# Antibody variants against arsenate reductase

An aspartate in a loop of arsenate reductase from Pseudomonadota sat where both chains of an antibody Fv converged, held by hydrogen bonds and a salt bridge. All structures and binding effects described here were computed, and none was measured.

Target: MVSMYGTPNCDTIKKARVWLELHDISYAFHNYKKEAMDAGLLHGWCKQVGWERLLNRRGLTWRKLADAQKQDVDLDKAVVLMCEYPSMIKRPVLLVDGHIEVGFSEQAYAGLFD

Starting Fv: VH: QVQLVQSGAEVKKPGASVKVSCKGSGYNFKYNIMHWVRQAPGQRLEWIGEISPQDGVAKYNQKFKGRVTLTVDISASTAYMELSSLRSEDTAVYYCARAVVLRDPPRYREIWGQGTLVTVSS VL: DVVMTQSPLSLPVTPGEPASISCRSSQSLVNDIGLNYLNWYLQKPGQSPQLLIYGASLRASGVPDRFSGSGSGTDFTLKISRVEAEDVGVYYCMQKREYPHTFGQGTKVEIK

Co-folded model of the target and the binder:
Amino acid sequence: MVSMYGTPNCDTIKKARVWLELHDISYAFHNYKKEAMDAGLLHGWCKQVGWERLLNRRGLTWRKLADAQKQDVDLDKAVVLMCEYPSMIKRPVLLVDGHIEVGFSEQAYAGLFD
Amino acid sequence: QVQLVQSGAEVKKPGASVKVSCKGSGYNFKYNIMHWVRQAPGQRLEWIGEISPQDGVAKYNQKFKGRVTLTVDISASTAYMELSSLRSEDTAVYYCARAVVLRDPPRYREIWGQGTLVTVSS
Amino acid sequence: DVVMTQSPLSLPVTPGEPASISCRSSQSLVNDIGLNYLNWYLQKPGQSPQLLIYGASLRASGVPDRFSGSGSGTDFTLKISRVEAEDVGVYYCMQKREYPHTFGQGTKVEIK
Repeated sequence: MVSMYGTPNCDTIKKARVWLELHDISYAFHNYKKEAMDAGLLHGWCKQVGWERLLNRRGLTWRKLADAQKQDVDLDKAVVLMCEYPSMIKRPVLLVDGHIEVGFSEQAYAGLFD
Repeated sequence: QVQLVQSGAEVKKPGASVKVSCKGSGYNFKYNIMHWVRQAPGQRLEWIGEISPQDGVAKYNQKFKGRVTLTVDISASTAYMELSSLRSEDTAVYYCARAVVLRDPPRYREIWGQGTLVTVSS
Repeated sequence: DVVMTQSPLSLPVTPGEPASISCRSSQSLVNDIGLNYLNWYLQKPGQSPQLLIYGASLRASGVPDRFSGSGSGTDFTLKISRVEAEDVGVYYCMQKREYPHTFGQGTKVEIK
């Protein structure tokens, strides 16, 4: 099953969804802001791709965290932060039969479905 | 090298059923939706329905409601269209078609099977 | 069902000259990000249909640049800038915005 996670108003998400639709690929869309993100799911993602690739540390939400929240981030702490602040989860995240693709490019998506 | 190969022509009597196969090769069969389209002699193309190989979920043109069944066998890279309660107006060439993803460089195209003539006559 | 209406239904051409085919839909085919769900196909004599244009204006892989598509919403046009002998056949527009997907009547292009 192909599943995409993110927010519907993001330009990168719209581009990714258009790409899938133009290539007749069926997928389910999961809105980070409407679905409570499961810690087990995020933990599994982090084990495959690394929490550094999933946790967005360049946005306003990260900058507003207390210093103690930013120190010594590991997998478990990253999962807690992403559950509490879904806006810090990078987007889109595409799940293709156990493979996890973070971000969008036509080249990367073509490689998943060729 | 990427192709869809359909089963051969069939002659059927009214009231019978036909099952047309569409075998894919040279691409990943699992992710792209398979479409079925027919063309009666001298008529326009007509969409029958589509099926997602991932979950086997099909969508049908309401014109064929209850008479058409679309299925897939992923392990065989084959899609099937079964049309029941055949009538003379079902005489047509039946096509399968799908999108193909090419990666180097990324490009979009569609491939169509060669068509299967189904003739319904008494 | 969305009705697709093509004009003309028969188009005799002289090689080297331009050709234009119109397609009109009974409903808008554009979505909220500007994508038009309109494809153009050519069916050469004795062959399966082949995709020429998708998204109203994008050429499919391998399609010569003499083919171009334009239009948005309900009115669409396929142009061939310089017709060649191998361009003969029946051209169809098709919408995929709504189920069922529907085709136009076809435009038969032939050498006069």

Numbering is sequential along each chain, making that aspartate target Asp24. Each step was compared with the parent, the best design up to that point.

## Step 1: heavy-chain Y31R + R103E, light-chain L35D

Heavy-chain Tyr31 lay against target Val2, Val96 and Phe113 and hydrogen-bonded to Asp97. Heavy-chain Arg103 paired with target Asp114, and light-chain Leu35 touched target Val18. Predicted binding was far weaker, and the variant could not be placed reliably. Burying charge or facing target Asp114 with another acid might have been responsible.

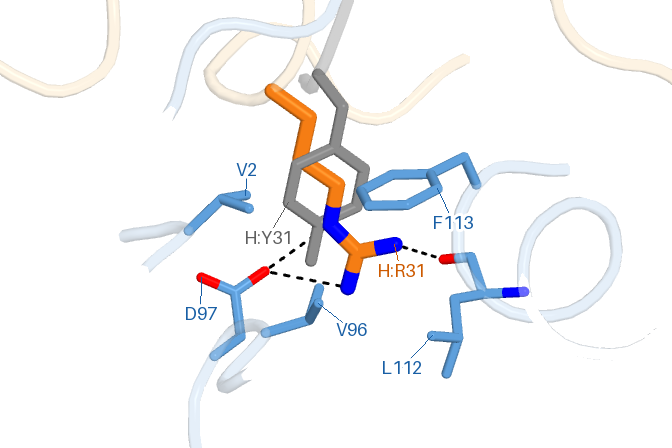
Heavy-chain Y31R, old side chain gray and new orange, with target Val2, Val96, Asp97 and Phe113 in blue. In every panel, a dashed line is a polar contact in that particular model; the text goes by what most predictions agree on, which may be fewer bonds.

## Step 2: heavy-chain I33V + R103Y

Heavy-chain Ile33 touched target Asp24 and Ser26, while heavy-chain Arg103 lay along target Ala110, Gly111 and Asp114. Predicted binding hardly moved. Valine kept the backbone hydrogen bond to target Asp24, and tyrosine added contact with target Gln107, perhaps offsetting the lost salt bridge.

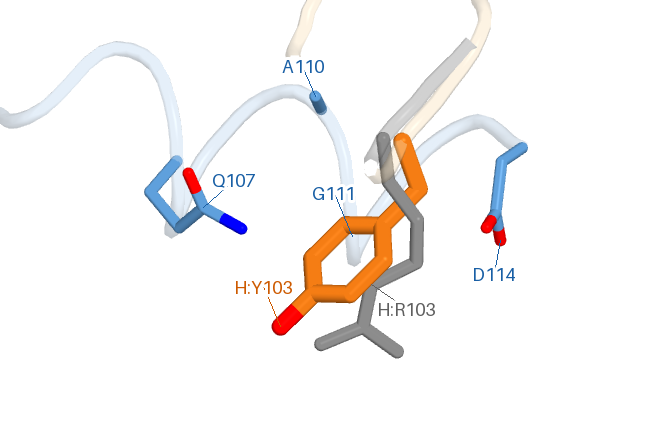
Heavy-chain R103Y with target Gln107, Ala110, Gly111 and Asp114.

## Step 3: heavy-chain R103K + Y108V

Heavy-chain Arg103 paired with target Asp114, and heavy-chain Tyr108 touched target His23 and hydrogen-bonded to the Leu22 backbone. The calculation favored this variant, which became the parent. Lysine kept the salt bridge, and valine rested against target Leu22 and His23. Compact nonpolar packing may have outweighed the lost hydrogen bond and the contacts that heavy-chain Pro106 gave up.

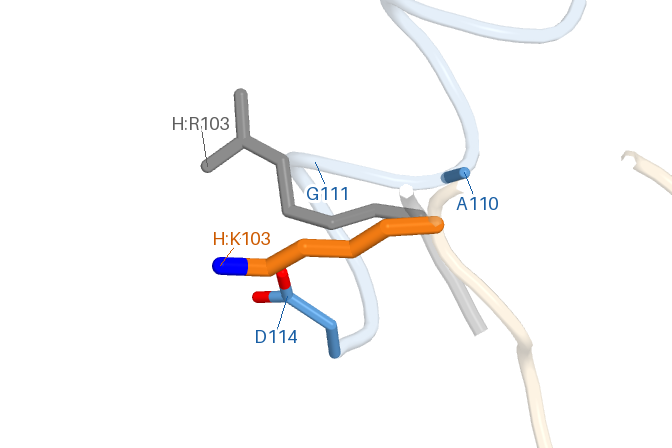
Heavy-chain R103K with target Ala110, Gly111 and Asp114.

## Step 4: heavy-chain N28D + K103R + P105E

Heavy-chain Asn28 bonded to the backbone of target Asp114, heavy-chain Lys103 paired with its side chain, and heavy-chain Pro105 had no lasting contact. Predicted binding was stronger, and all three changes were carried forward. Arginine added packing to the salt bridge, aspartate lost the hydrogen bond, and glutamate found no partner. Heavy-chain Val101 also reached target Asp114, so closer packing there may have helped.

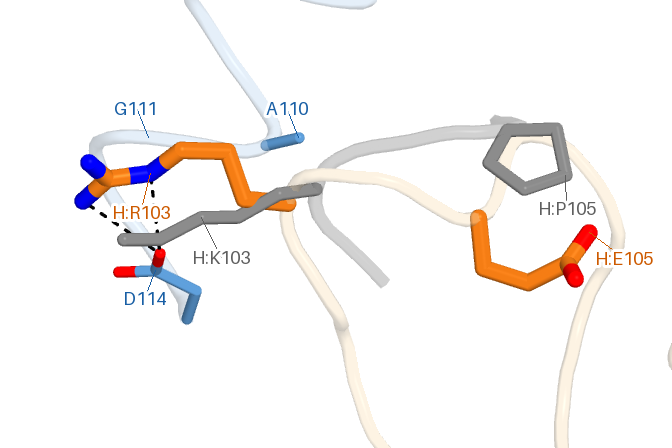
Heavy-chain K103R + P105E with target Ala110, Gly111 and Asp114.

## Step 5: heavy-chain D55S + A99R + V108D

Heavy-chain Asp55 touched target Met1, while heavy-chain Ala99 and Val108 both met target His23. The combination was strongly disfavored by the calculation. Serine let go of target Met1, though arginine and aspartate gained hydrogen bonds to target Leu22 and His23, respectively. These probably failed to repay the cost of stripping water from charged groups.

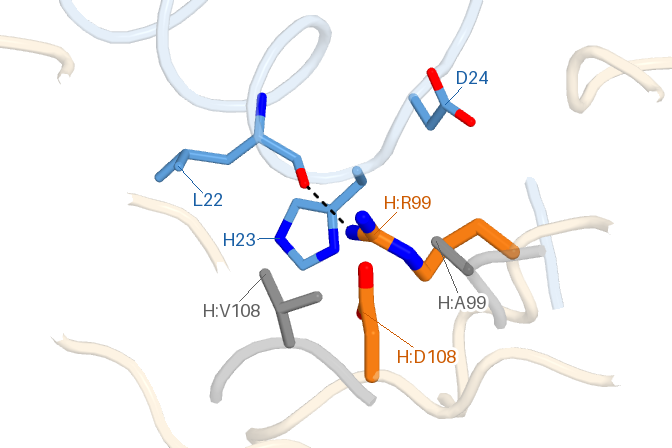
Heavy-chain A99R + V108D with target Leu22, His23 and Asp24.

## Step 6: heavy-chain V108Q, light-chain Y37R

Heavy-chain Val108 sat against target Leu22 and His23, and light-chain Tyr37 hydrogen-bonded to target Glu21. The calculation showed no clear preference. Glutamine bonded to the target Leu22 backbone, while arginine only grazed the surface. Light-chain Asn31 took over the bond to target Glu21, possibly compensating.

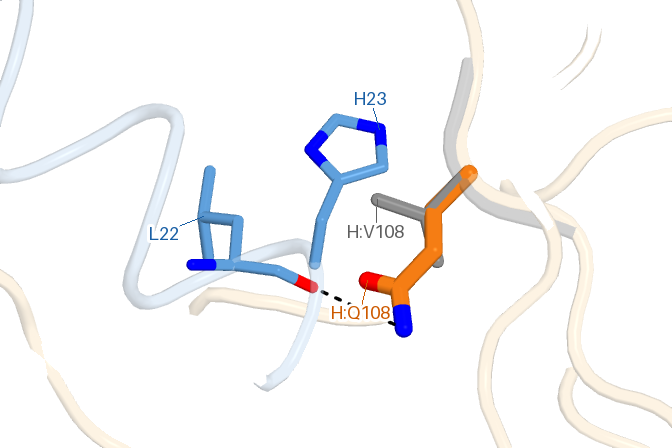
Heavy-chain V108Q with target Leu22 and His23.

## Step 7: heavy-chain D28T + Q54S

Heavy-chain Asp28 skimmed target Phe113 and Asp114, and heavy-chain Gln54 bonded to the backbone of target Val2 and Ser26. Predicted binding stayed level. Serine lost those bonds while threonine gained one to the target Asp114 backbone, plausibly an even trade.

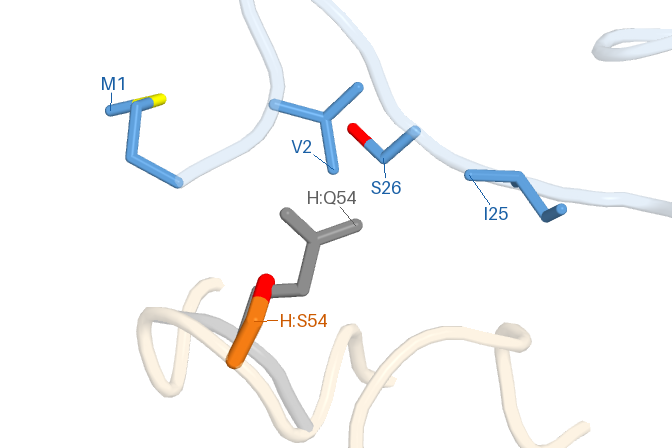
Heavy-chain Q54S with target Met1, Val2 and Ser26.

## Step 8: heavy-chain D55L + L102I + R103N

Heavy-chain Asp55 touched target Met1, heavy-chain Leu102 brushed target Ala110, and heavy-chain Arg103 paired with target Asp114. Weaker binding was predicted. The new residues kept the same neighbors, but the salt bridge disappeared. That loss may have contributed in this combination, though the contacts did not establish a cause.

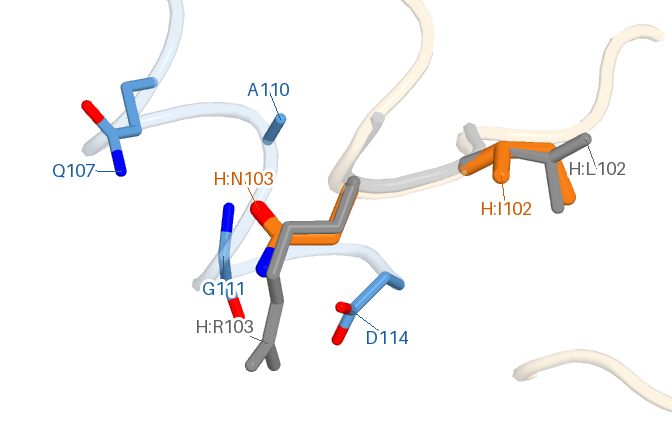
Heavy-chain L102I + R103N with target Gln107, Ala110 and Asp114.

## Step 9: heavy-chain D28N, light-chain Y37T

Heavy-chain Asp28 scarcely reached target Phe113 and Asp114, while light-chain Tyr37 bonded to target Glu21. Predicted binding strengthened, making this the parent. The restored asparagine bonded to the target Asp114 backbone, and removing negative charge near that acidic residue probably helped. Threonine made no lasting contact, but light-chain Asn31 and Ile33 now engaged target Glu21, so either change could have contributed.

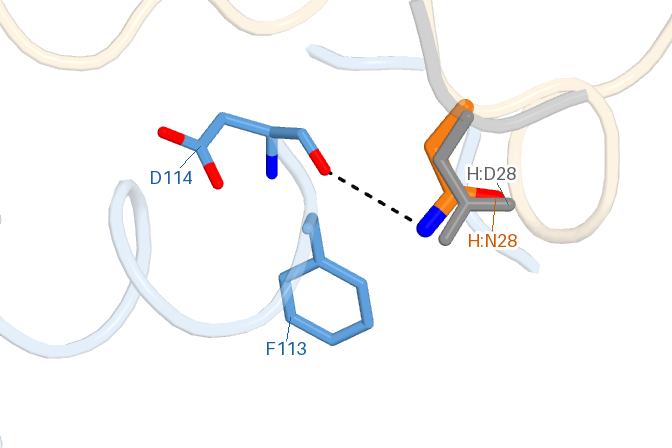
Heavy-chain D28N with target Phe113 and Asp114.

## Step 10: heavy-chain V101I, light-chain L58K

Heavy-chain Val101 nestled among target Trp19, His23, Ala110, Phe113 and Asp114, and light-chain Leu58 grazed target Leu22. Computed binding was about the same. Isoleucine kept all but target Asp114, suggesting room for an extra carbon, and lysine leaned on target Leu22.

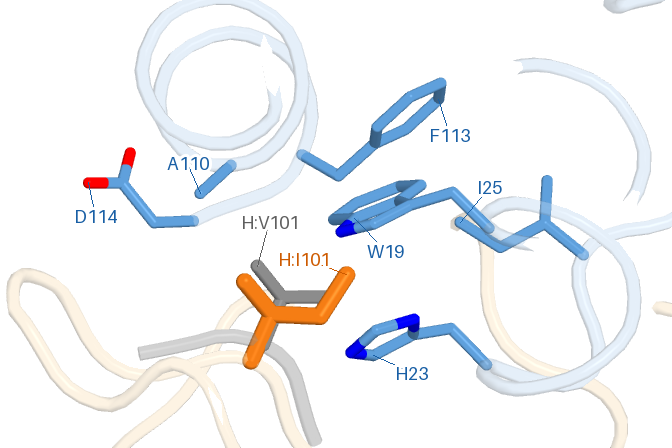
Heavy-chain V101I with target Trp19, His23, Ala110 and Phe113.

## Step 11: heavy-chain A99Q + R103Y + V108Q

Heavy-chain Ala99 and Val108 contacted target His23, and heavy-chain Arg103 paired with target Asp114. The calculation disfavored the variant. Both glutamines bonded to the target Leu22 backbone, and tyrosine exchanged the salt bridge for hydrogen bonds. R103Y and V108Q had appeared in neutral steps, so crowding at heavy-chain position 99 was the likeliest cause.

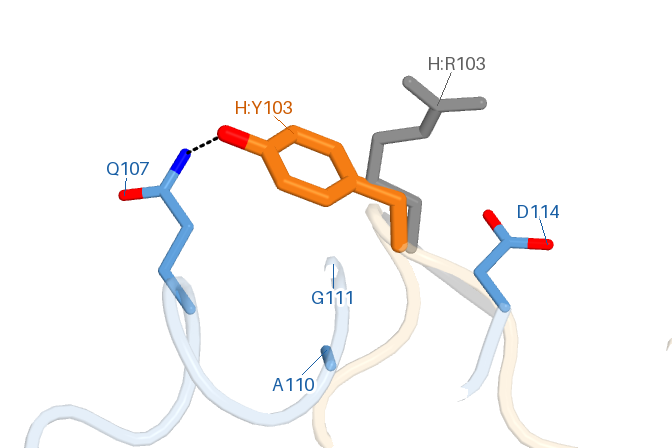
Heavy-chain R103Y with target Gln107, Gly111 and Asp114.

## Step 12: heavy-chain N32Y + A99N

Heavy-chain Asn32 bonded to the backbone of target His23, a residue that heavy-chain Ala99 also touched. Predicted binding weakened. Tyrosine instead reached target Ile25 and Phe113, and the new asparagine met target Leu22, His23 and Asp24. A larger polar residue at heavy-chain position 99 was again suspect, as was the lost bond.

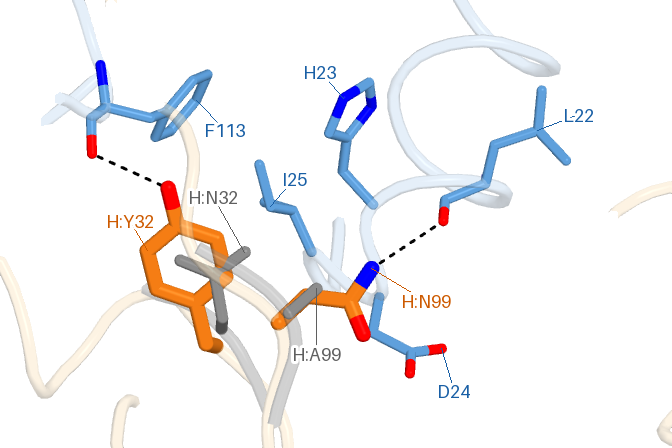
Heavy-chain N32Y + A99N with target Leu22, His23, Asp24, Ile25 and Phe113.

## Step 13: heavy-chain N28D + S52A + V101P

Heavy-chain Asn28 bonded to target Asp114, heavy-chain Ser52 brushed target Ser26, and heavy-chain Val101 occupied the patch around target Trp19. Much weaker binding was predicted. Aspartate lost the bond, alanine changed little, and proline lost target Ala110 and Asp114. Proline may also have strained the loop by restricting its backbone.

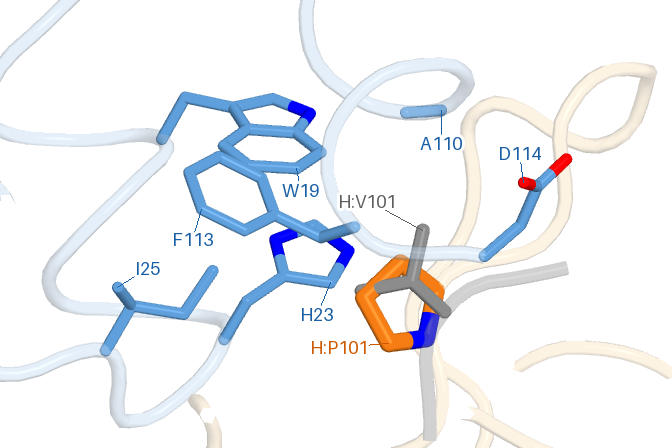
Heavy-chain V101P with target Trp19, His23, Ala110 and Phe113.

## Step 14: heavy-chain K30S + P106R

Heavy-chain Lys30 formed a salt bridge with target Asp97, and heavy-chain Pro106 just reached target Glu106. Predicted binding was essentially unchanged. Serine lost the bridge and arginine remained peripheral, suggesting that this charge pair contributed little.

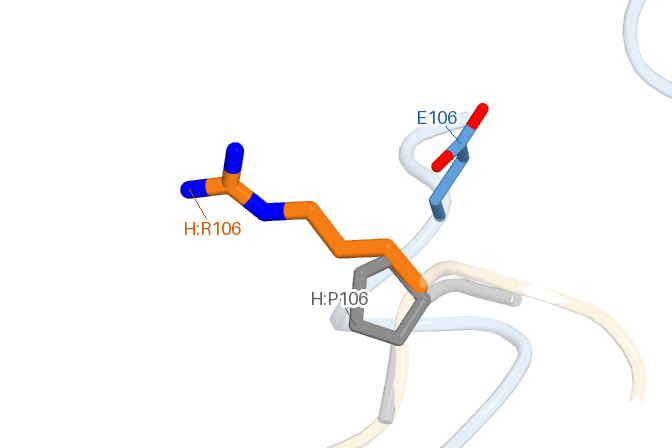
Heavy-chain P106R with target Glu106.

## Step 15: heavy-chain D55N + V101T

Heavy-chain Asp55 grazed target Met1, and heavy-chain Val101 lay against target Trp19, His23 and Phe113. The calculation rated variant and parent alike. Asparagine made no stable contact. Threonine, shaped like valine, kept most of the packing and hydrogen-bonded to target His23, which probably accommodated its hydroxyl.

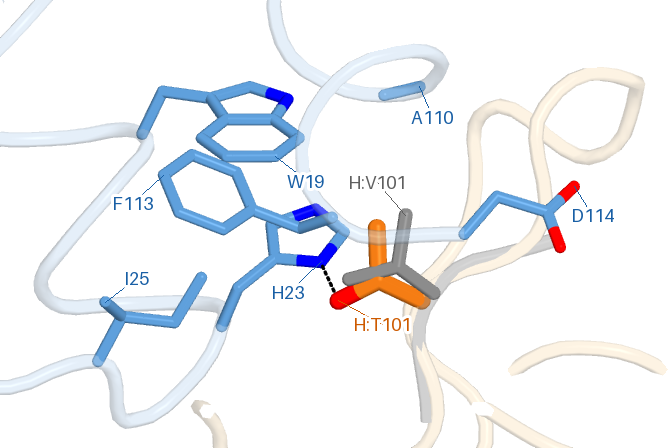
Heavy-chain V101T with target Trp19, His23, Ala110 and Phe113.

## Step 16: heavy-chain R103A, light-chain R97M

Heavy-chain Arg103 paired with target Asp114, while light-chain Arg97 had no consistent target partner. Predicted binding held steady. Alanine still touched target Asp114 and bonded to it through its own backbone, and methionine stayed clear. The salt bridge appeared dispensable, although a new one between light-chain Asp32 and target Arg17 may have compensated.

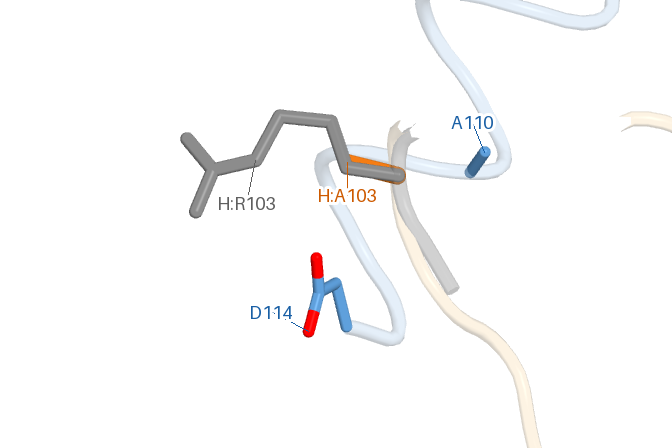
Heavy-chain R103A with target Ala110 and Asp114.

## Final design: heavy-chain P105E + Y108V, light-chain Y37T

The step 9 variant was best overall, with far stronger predicted binding than the start. Heavy-chain Asn28 and Arg103 had been restored, leaving three net changes.

Final Fv: VH: QVQLVQSGAEVKKPGASVKVSCKGSGYNFKYNIMHWVRQAPGQRLEWIGEISPQDGVAKYNQKFKGRVTLTVDISASTAYMELSSLRSEDTAVYYCARAVVLRDEPRVREIWGQGTLVTVSS VL: DVVMTQSPLSLPVTPGEPASISCRSSQSLVNDIGLNTLNWYLQKPGQSPQLLIYGASLRASGVPDRFSGSGSGTDFTLKISRVEAEDVGVYYCMQKREYPHTFGQGTKVEIK

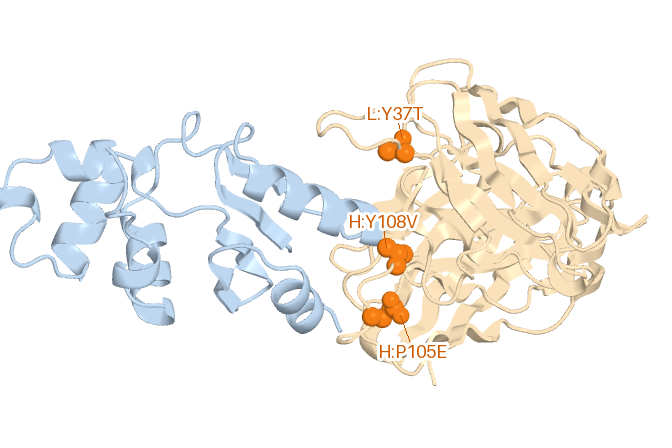
The final complex, target pale blue and binder pale orange, with side chains differing from the start as orange spheres.

The predictions favored compact heavy-chain residues around target His23: alanine at 99, valine at 108 (glutamine was tolerated), and valine, isoleucine or threonine at 101. Near target Asp114, they favored a neutral hydrogen-bonding residue at heavy-chain 28 and arginine at 103, though alanine or tyrosine could serve in some combinations. A small residue sufficed at light-chain 37.

The favored design also kept heavy-chain Tyr31 against target Val2, Val96 and Phe113, and held target Asp24 through the heavy-chain Ile33 backbone, heavy-chain His35 and light-chain Lys96, the last two never varied. Changes to avoid, each inferred from combinations, were larger polar residues at heavy-chain 99, proline at 101, and new charges on nonpolar contacts.